# Shaping a minibinder for a DUF4252 protein

The target is a DUF4252 domain-containing protein from Bacteroidales, and the sequence here may be just one domain of it. The binding site spans a face of its β-sheet and the neighboring helices.

Target sequence: MKAKYVVLVIVCLLFSQAGRAQTNDQLFEKYADMDNVTSVYISKAMFQMMPVAETAGLSLMNMKGKVESLQVLNTERMDLVPQMRNEFSKLIKNSHSELMRVRDGKTKATFYANMQGETVKDLLMLADTDSTFTVIQLVGNFTLQDIQEITQEFEK

Starting binder, with 69 residues and three helices: DEDEEKKEKIKEFKKYYDKIDKKDLKVILKQVIKLIKDDDENLEEAIALIIILMLFATKEALEKAKDDD

Folding the sequences together gives this model.
């Protein structure tokens, strides 16, 4: 058997494995369909159609080319939390680094990021607050300069 | 009069935002949760607070990593 056929078989096997991976979108949809789970999904198209928003004191003009999506899950069903935490943690384990943990009484939040150089591609937060659990994912292309400019609008 | 109503909401949001201790992520997160459960009229405020939350946490984490050098 020639070595080039072995390489082709290996490449085909790698592609077939990709079809079985659970994605963030599939995981969000799984929980979004459940009773007593609040979900929000904001697409890139929705961000681009929003007017320049002075309403929240945020300049969406600076955001329209940088946001790919925003997804939120919130639930008071604490029976779901161990499974949600485990599945989201496994999903990001190899792609994200933990950036920060916040602990203030009953509030616990952990922030994870997928970065390429100084560009943030994917931010995920898992948080417990007052008997609720929240998952937030912000996907986009934010440089450190973008983050500084956006946050400075709200520090003034 | 809708333009005037929007201006009043922007002023109210800015007063609230200016009074938030941005170091207190608990307060910001609770407000985000409240807004995502409200009507569509609060969606832009919820989006703004979520983006602020995610990016401020990222900025703080990155600044701490540099200061440890």
């Amino acid at each position: 058997m020639k070595a080039k056929y072995v390489v082709l078989v290996i490449v085909c096997l790698l592609f077939s494995q990709a079809g079985r991976a659970q994605t963030n979108d599939q995981l969000f949809e799984k929980y979004a369909d459940m009773d007593n789970v609040t979900s929000v999904y904001i697409s890139k198209a929705m961000f681009q159609m929003m007017p320049v928003a002075e309403t929240a004191g945020l300049s969406l003009m600076n955001m329209k080319g940088k946001v790919e999506s925003l997804q939120v899950l919130n639930t008071e069903r604490m029976d779901l939390v161990p499974q949600m935490r485990n599945e989201f943690s496994k999903l990001i384990k190899n792609s994200h680094s933990e950036l920060m943990r916040v602990r203030d009484g009953k509030t616990k939040a952990t922030f994870y990021a997928n970065m390429q150089g100084e560009t943030v591609k994917d931010l995920l937060m898992l948080a417990d607050t007052d008997s609720t659990f929240t998952v937030i994912q912000l996907v986009g292309n934010f440089t450190l300069q973008d983050i500084q400019e956006i946050t400075q609008e709200f520090e003034k | 009069d809708e333009d005037e109503e929007k201006k009043e909401k922007i002023k109210e949001f800015k007063k609230y935002y200016d009074k938030i201790d941005k170091k207190d992520l608990k307060v910001i997160l609770k407000q985000v949760i409240k807004l995502i459960k409200d009507d569509d009229e609060n969606l832009e405020e919820a989006i703004a607070l979520i983006i602020i939350l995610m990016l401020f946490a990222t900025k703080e984490a990155l600044e701490k990593a540099k200061d440890d050098d």

All structures and outcomes here are computed, with no binding measured. Each variant mutates the best binder so far, the incumbent, and is compared with it.

## 1. What does D1G do at the binder's tip?

It makes no predicted difference. Neither aspartate nor glycine holds a contact with the target, so the starting design stays the incumbent.

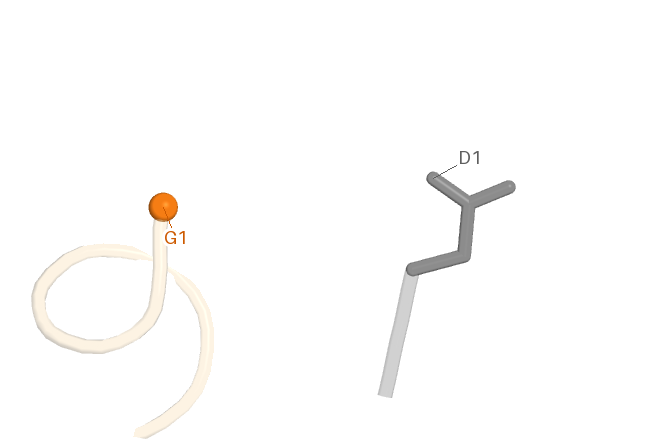
D1G, with no target residue near enough to draw; close-ups show old side chains in gray, new ones in orange and target residues in blue. Only one of the repeated predictions is pictured each time, with dashes for its possible hydrogen bonds; the discussion ignores those that don't recur across predictions.

## 2. How do E44Q, I47A and L55D fare?

Together they are computed to be unfavorable, and the binder has no reliable placement. In helix 3, E44 touched target M50, I47 met target I42, F47, M50 and L70, and L55 met target F142 and I150. Shrinking one hydrophobic side chain and charging another probably undermines this oily surface.

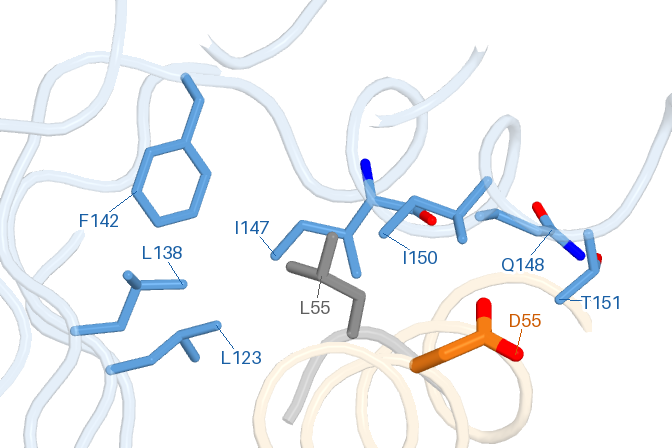
L55D among target residues including L138, F142, I147 and I150.

## 3. What about I10L, K22Q and A48L?

Predicted binding is about level. Binder L48 reaches target V52, and Q22 hydrogen-bonds to the backbone of target F154 and E155, while position 10 trades target E54 and T55 for A56. Contacts lost elsewhere may offset the gains.

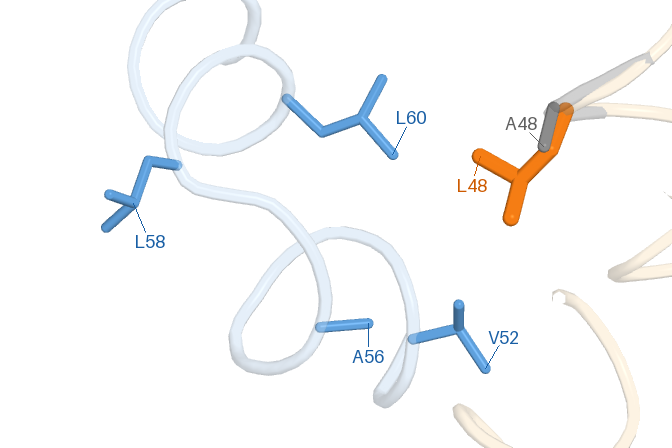
A48L beside target V52, A56, L58 and L60.

## 4. What follows from I47V, I50Y and M54E?

The predicted effect is neutral, but the pose is different. Binder positions 50 and 54 leave the target's sheet: Y50 meets target L60, I150 and F154, and E54 meets target T151. V47 has no lasting contact. This tie therefore says little about what the original arrangement tolerates.

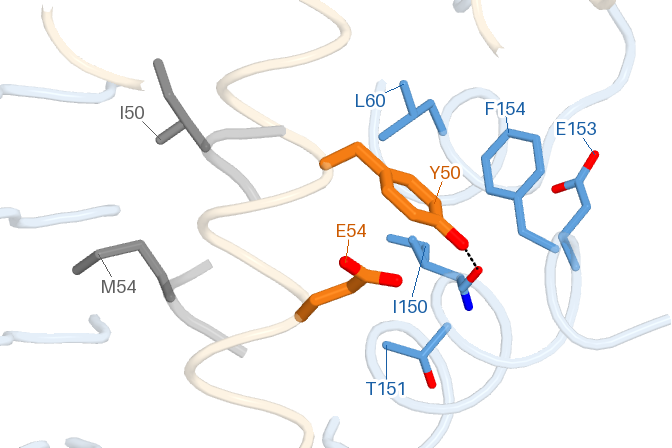
I50Y and M54E near target L60, I150, T151 and F154, with the old binder overlaid on the new pose.

## 5. Does D67I matter?

It is computed to be neutral. At this end of helix 3, neither residue engages the target, so the added hydrophobic surface has no partner.

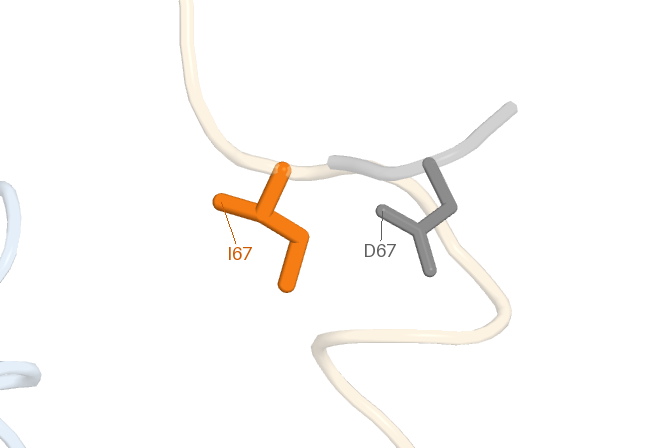
D67I, with the old binder overlaid on the new pose and no target residue in range.

## 6. What does F56Y change?

Predicted binding barely moves. Either ring in helix 3 lies against target T151, F154 and E155, and the hydroxyl adds no evident interaction.

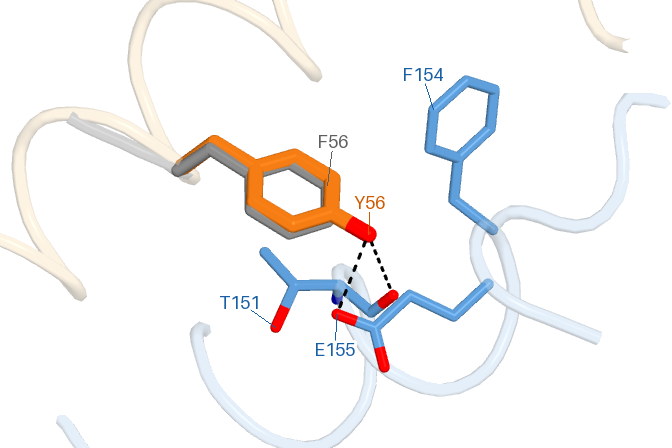
F56Y beside target T151, F154 and E155.

## 7. What happens when K37E reverses a charge?

The predicted effect is negligible. This helix 2 residue swaps a salt bridge with target E76 for a hydrogen bond to target T132, suggesting that the bridge is replaceable.

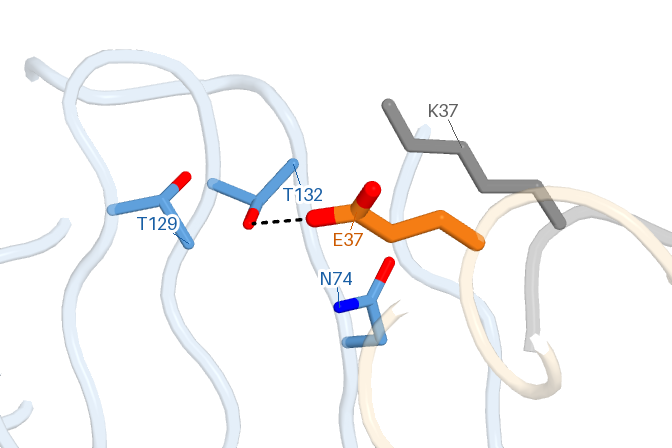
K37E near target N74, T129 and T132, with the old binder overlaid on the new pose.

## 8. How do K23G, L29I and A48I compare?

The variant is about as good a predicted binder as the incumbent, which stays. Binder position 29 moves across the sheet from target M125 and A127 to V102, A109 and F111, keeping hydrophobic company. I48 reaches target A53 and L60, and position 23 remains unengaged.

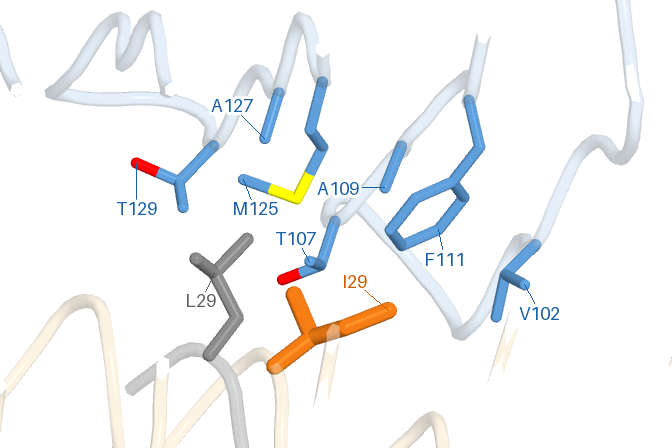
L29I among target residues including V102, A109, F111 and M125.

## 9. What does M54F do in the middle of helix 3?

The mutation is computed to be favorable, and this variant becomes the incumbent. Methionine lay against target F111, L123, L124, M125 and I136; phenylalanine keeps them all and adds L138. A broad, rigid ring probably fills this hydrophobic patch of sheet more completely than a flexible chain.

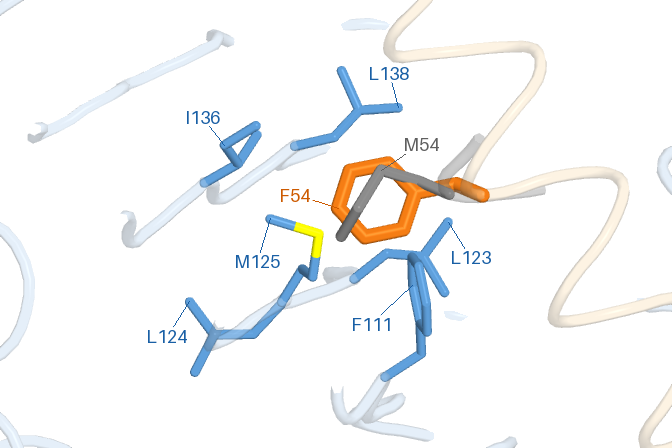
M54F with target F111, L123, L124, M125, I136 and L138.

## 10. And L53F, next door?

The predicted effect is negative. Like leucine, the ring touches only target F111, while binder F54 loses target L124 and binder D24 sits near the like-charged target D104. The extra bulk may disturb its neighbors' fit.

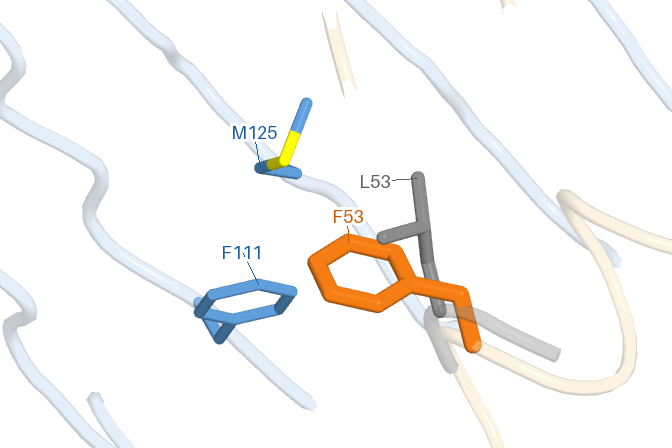
L53F beside target F111 and M125.

## 11. What comes of E2L, F56Y and E63D?

This is a better predicted binder, and all three mutations carry forward. Binder E63 sat near target E155, and the shorter D63 withdraws, possibly easing repulsion, although binder K59 loses its salt bridge to that glutamate. Position 56 touches target M100 before and after, and position 2 stays free. F56Y alone was neutral on an earlier incumbent, and no single mutation can be credited here.

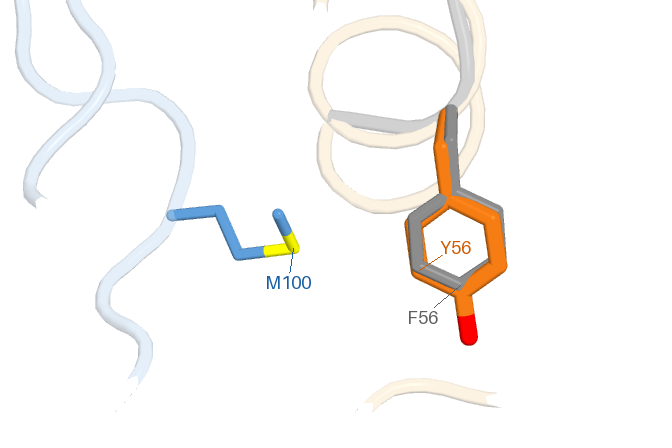
F56Y beside target M100.

## 12. How about K6F, K37Q and L43V?

The combination is computed to be unfavorable. The pose shifts, and position 6 in helix 1 leaves target V52 for L60 and M63. Binder Q37 gives up the salt bridge to target E76, and the shorter V43 loses target I42. The ring's new contacts apparently do not compensate.

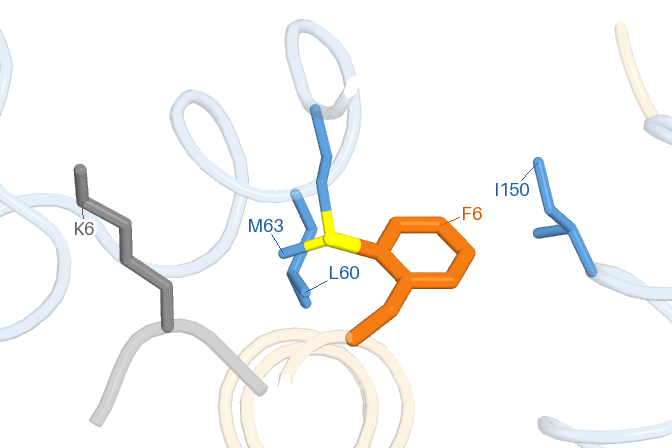
K6F near target L60, M63 and I150, with the old binder overlaid on the new pose.

## 13. What do F13Y, L53H and L62P bring?

The predicted effect is strongly negative, leaving no trustworthy pose. Binder F13 touched target G57, L53 touched target F111, and L62 touched target L144. Histidine puts polarity against an aromatic surface, and proline can break helix 3; either could contribute.

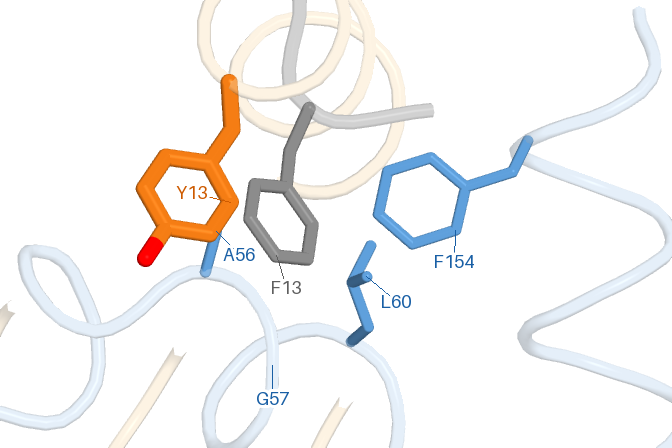
F13Y near target A56, G57, L60 and F154.

## 14. What is the effect of K6A, K15E and Q31R?

The result is a much poorer predicted binder. Position 6 loses target V52, while positions 15 and 31 have no stable contacts before or after. Binder K22 also lets go of target R101 and V102, and Y56 of target M100. The contacts do not readily explain so large a drop.

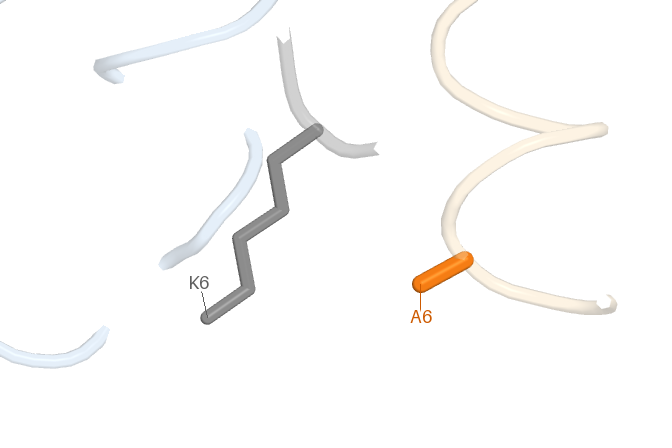
K6A, with the old binder overlaid on the new pose and no target residue in range.

## 15. Where do K9F, K22P and K30M lead?

The predicted effect is negative. Binder F9 gains target A56, G57, L60 and M61, but P22 loses lysine's hold on target M100 and V102 and its hydrogen bond to the R101 backbone. M30 drops a salt bridge with target D130. These losses may outweigh the new ring's packing.

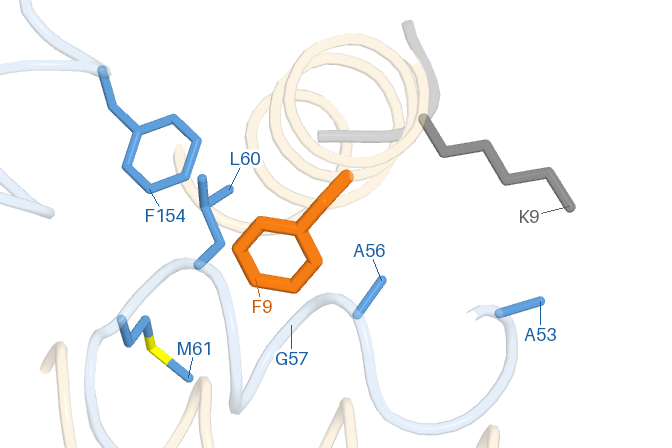
K9F among target residues including A56, G57, L60 and M61.

## 16. What do K6A, D39P and A57V do together?

They are computed to be favorable, giving a new incumbent with a shifted pose. At the start of helix 3, where proline is usually tolerated, P39 meets target T38 and V40; aspartate had no lasting contact. Binder V57 keeps alanine's partners, target L99, M100 and F111, and may fill that space better. A6 loses target V52, while binder Y17 gains a hydrogen bond to the target F154 backbone. K6A also appeared in variant 14, so its own effect is unclear.

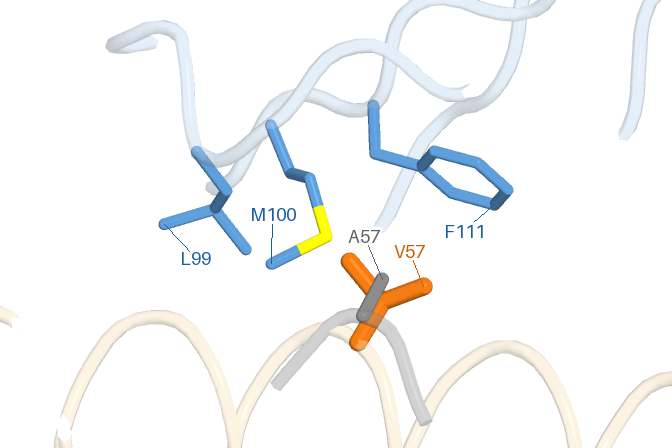
A57V with target L99, M100 and F111.

## 17. How do D21K, A48M and D69N turn out?

They make a poorer predicted binder. Binder M48 settles against target L60, which alanine only grazed, K21 brushes target E155, and position 69 stays free. Binder Y17 trades its hydrogen bond to the target F154 backbone for one to E155, and I10 loses target P51. That rearrangement may be the cost.

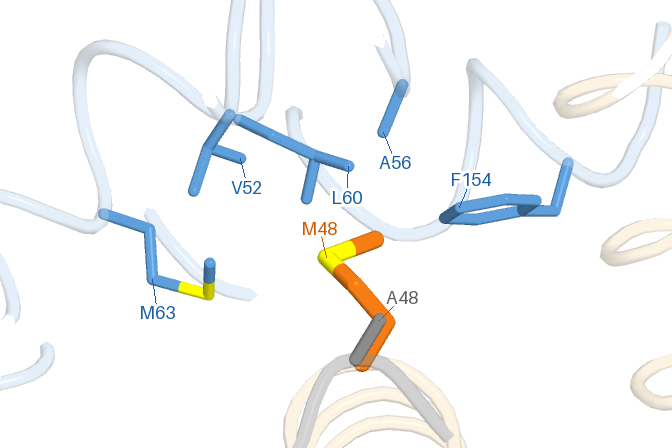
A48M near target V52, A56, L60, M63 and F154.

## 18. What happens with Y17F, I36N and T58W?

The set is computed to be strongly unfavorable. Without its hydroxyl, binder F17 loses the backbone hydrogen bonds to target A56 and F154, along with its packing. N36 keeps target V72 but loses N74 and T134. W58 extends beyond target L99 and I147 to residues including M115, V120 and L144, so a residue can gain contacts while the design suffers.

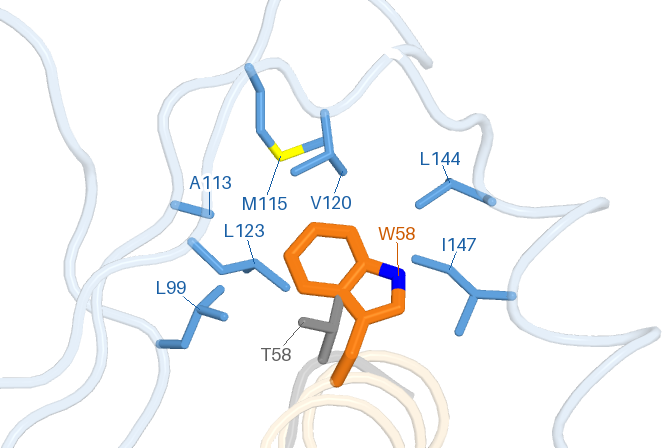
T58W among target residues including L99, M115, V120, L144 and I147.

## 19. What about L29I, I51V and F54W?

The predicted effect is sharply negative. Binder W54 keeps phenylalanine's partners and adds a hydrogen bond to the target L123 backbone, but the smaller V51 leaves target F47, L60 and M63 for L58 and M61. I29 exchanges target T107 and M125 for F111. Since L29I was part of a neutral set in variant 8, an oversized ring or an underfilled position 51 seems the likelier cause.

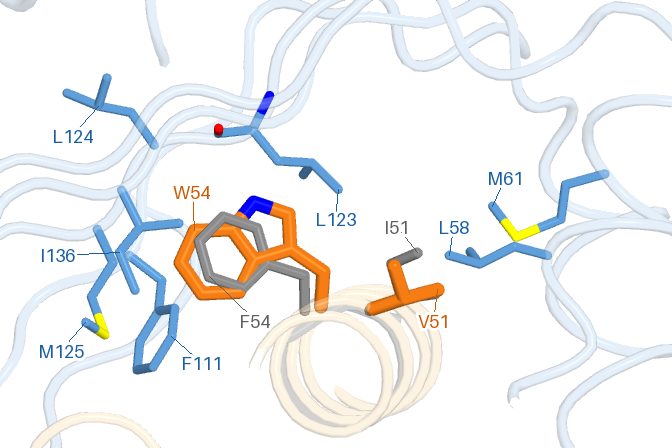
F54W and I51V near target residues including L58, M61, F111, L123 and I136.

## What this target wants

The best design is variant 16, a far better predicted binder than the start, with a confidently modelled interface. It carries E2L, K6A, D39P, M54F, F56Y, A57V and E63D.

Final sequence: DLDEEAKEKIKEFKKYYDKIDKKDLKVILKQVIKLIKDPDENLEEAIALIIILFLYVTKEALDKAKDDD

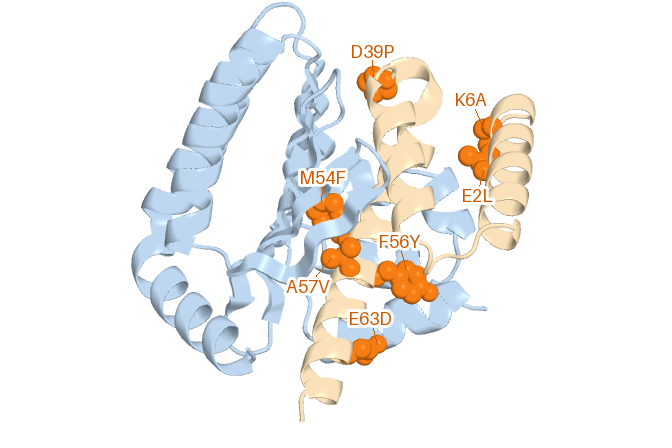
The final complex, with the target pale blue, the binder pale orange and side chains that differ from the start as orange spheres.

The predictions favor a hydrophobic helix 3 laid between the target's sheet and helices. The clearest single preference is phenylalanine at binder position 54, against target F111, L123, M125, I136 and L138. Around it, the favored design uses aliphatic side chains: I47, I51 and L55 toward target F47, M63 and I150, and I50, L53 and V57 on the sheet. Leucine is preferred to phenylalanine at 53.

Binder L29 and I36 cover more of the sheet, and P39 rests on target T38 and V40. At the edge, Y17 and Y56 pair aromatic packing on target F154 with hydrogen bonds. These preferences are less certain, because the evidence comes largely from grouped mutations.

The predictions generally argue against shrinking or adding polarity to the hydrophobic contacts, placing proline inside helix 3, or adding bulk merely to touch more residues. Lone changes at the binder's ends or at K37 offer no computed gain.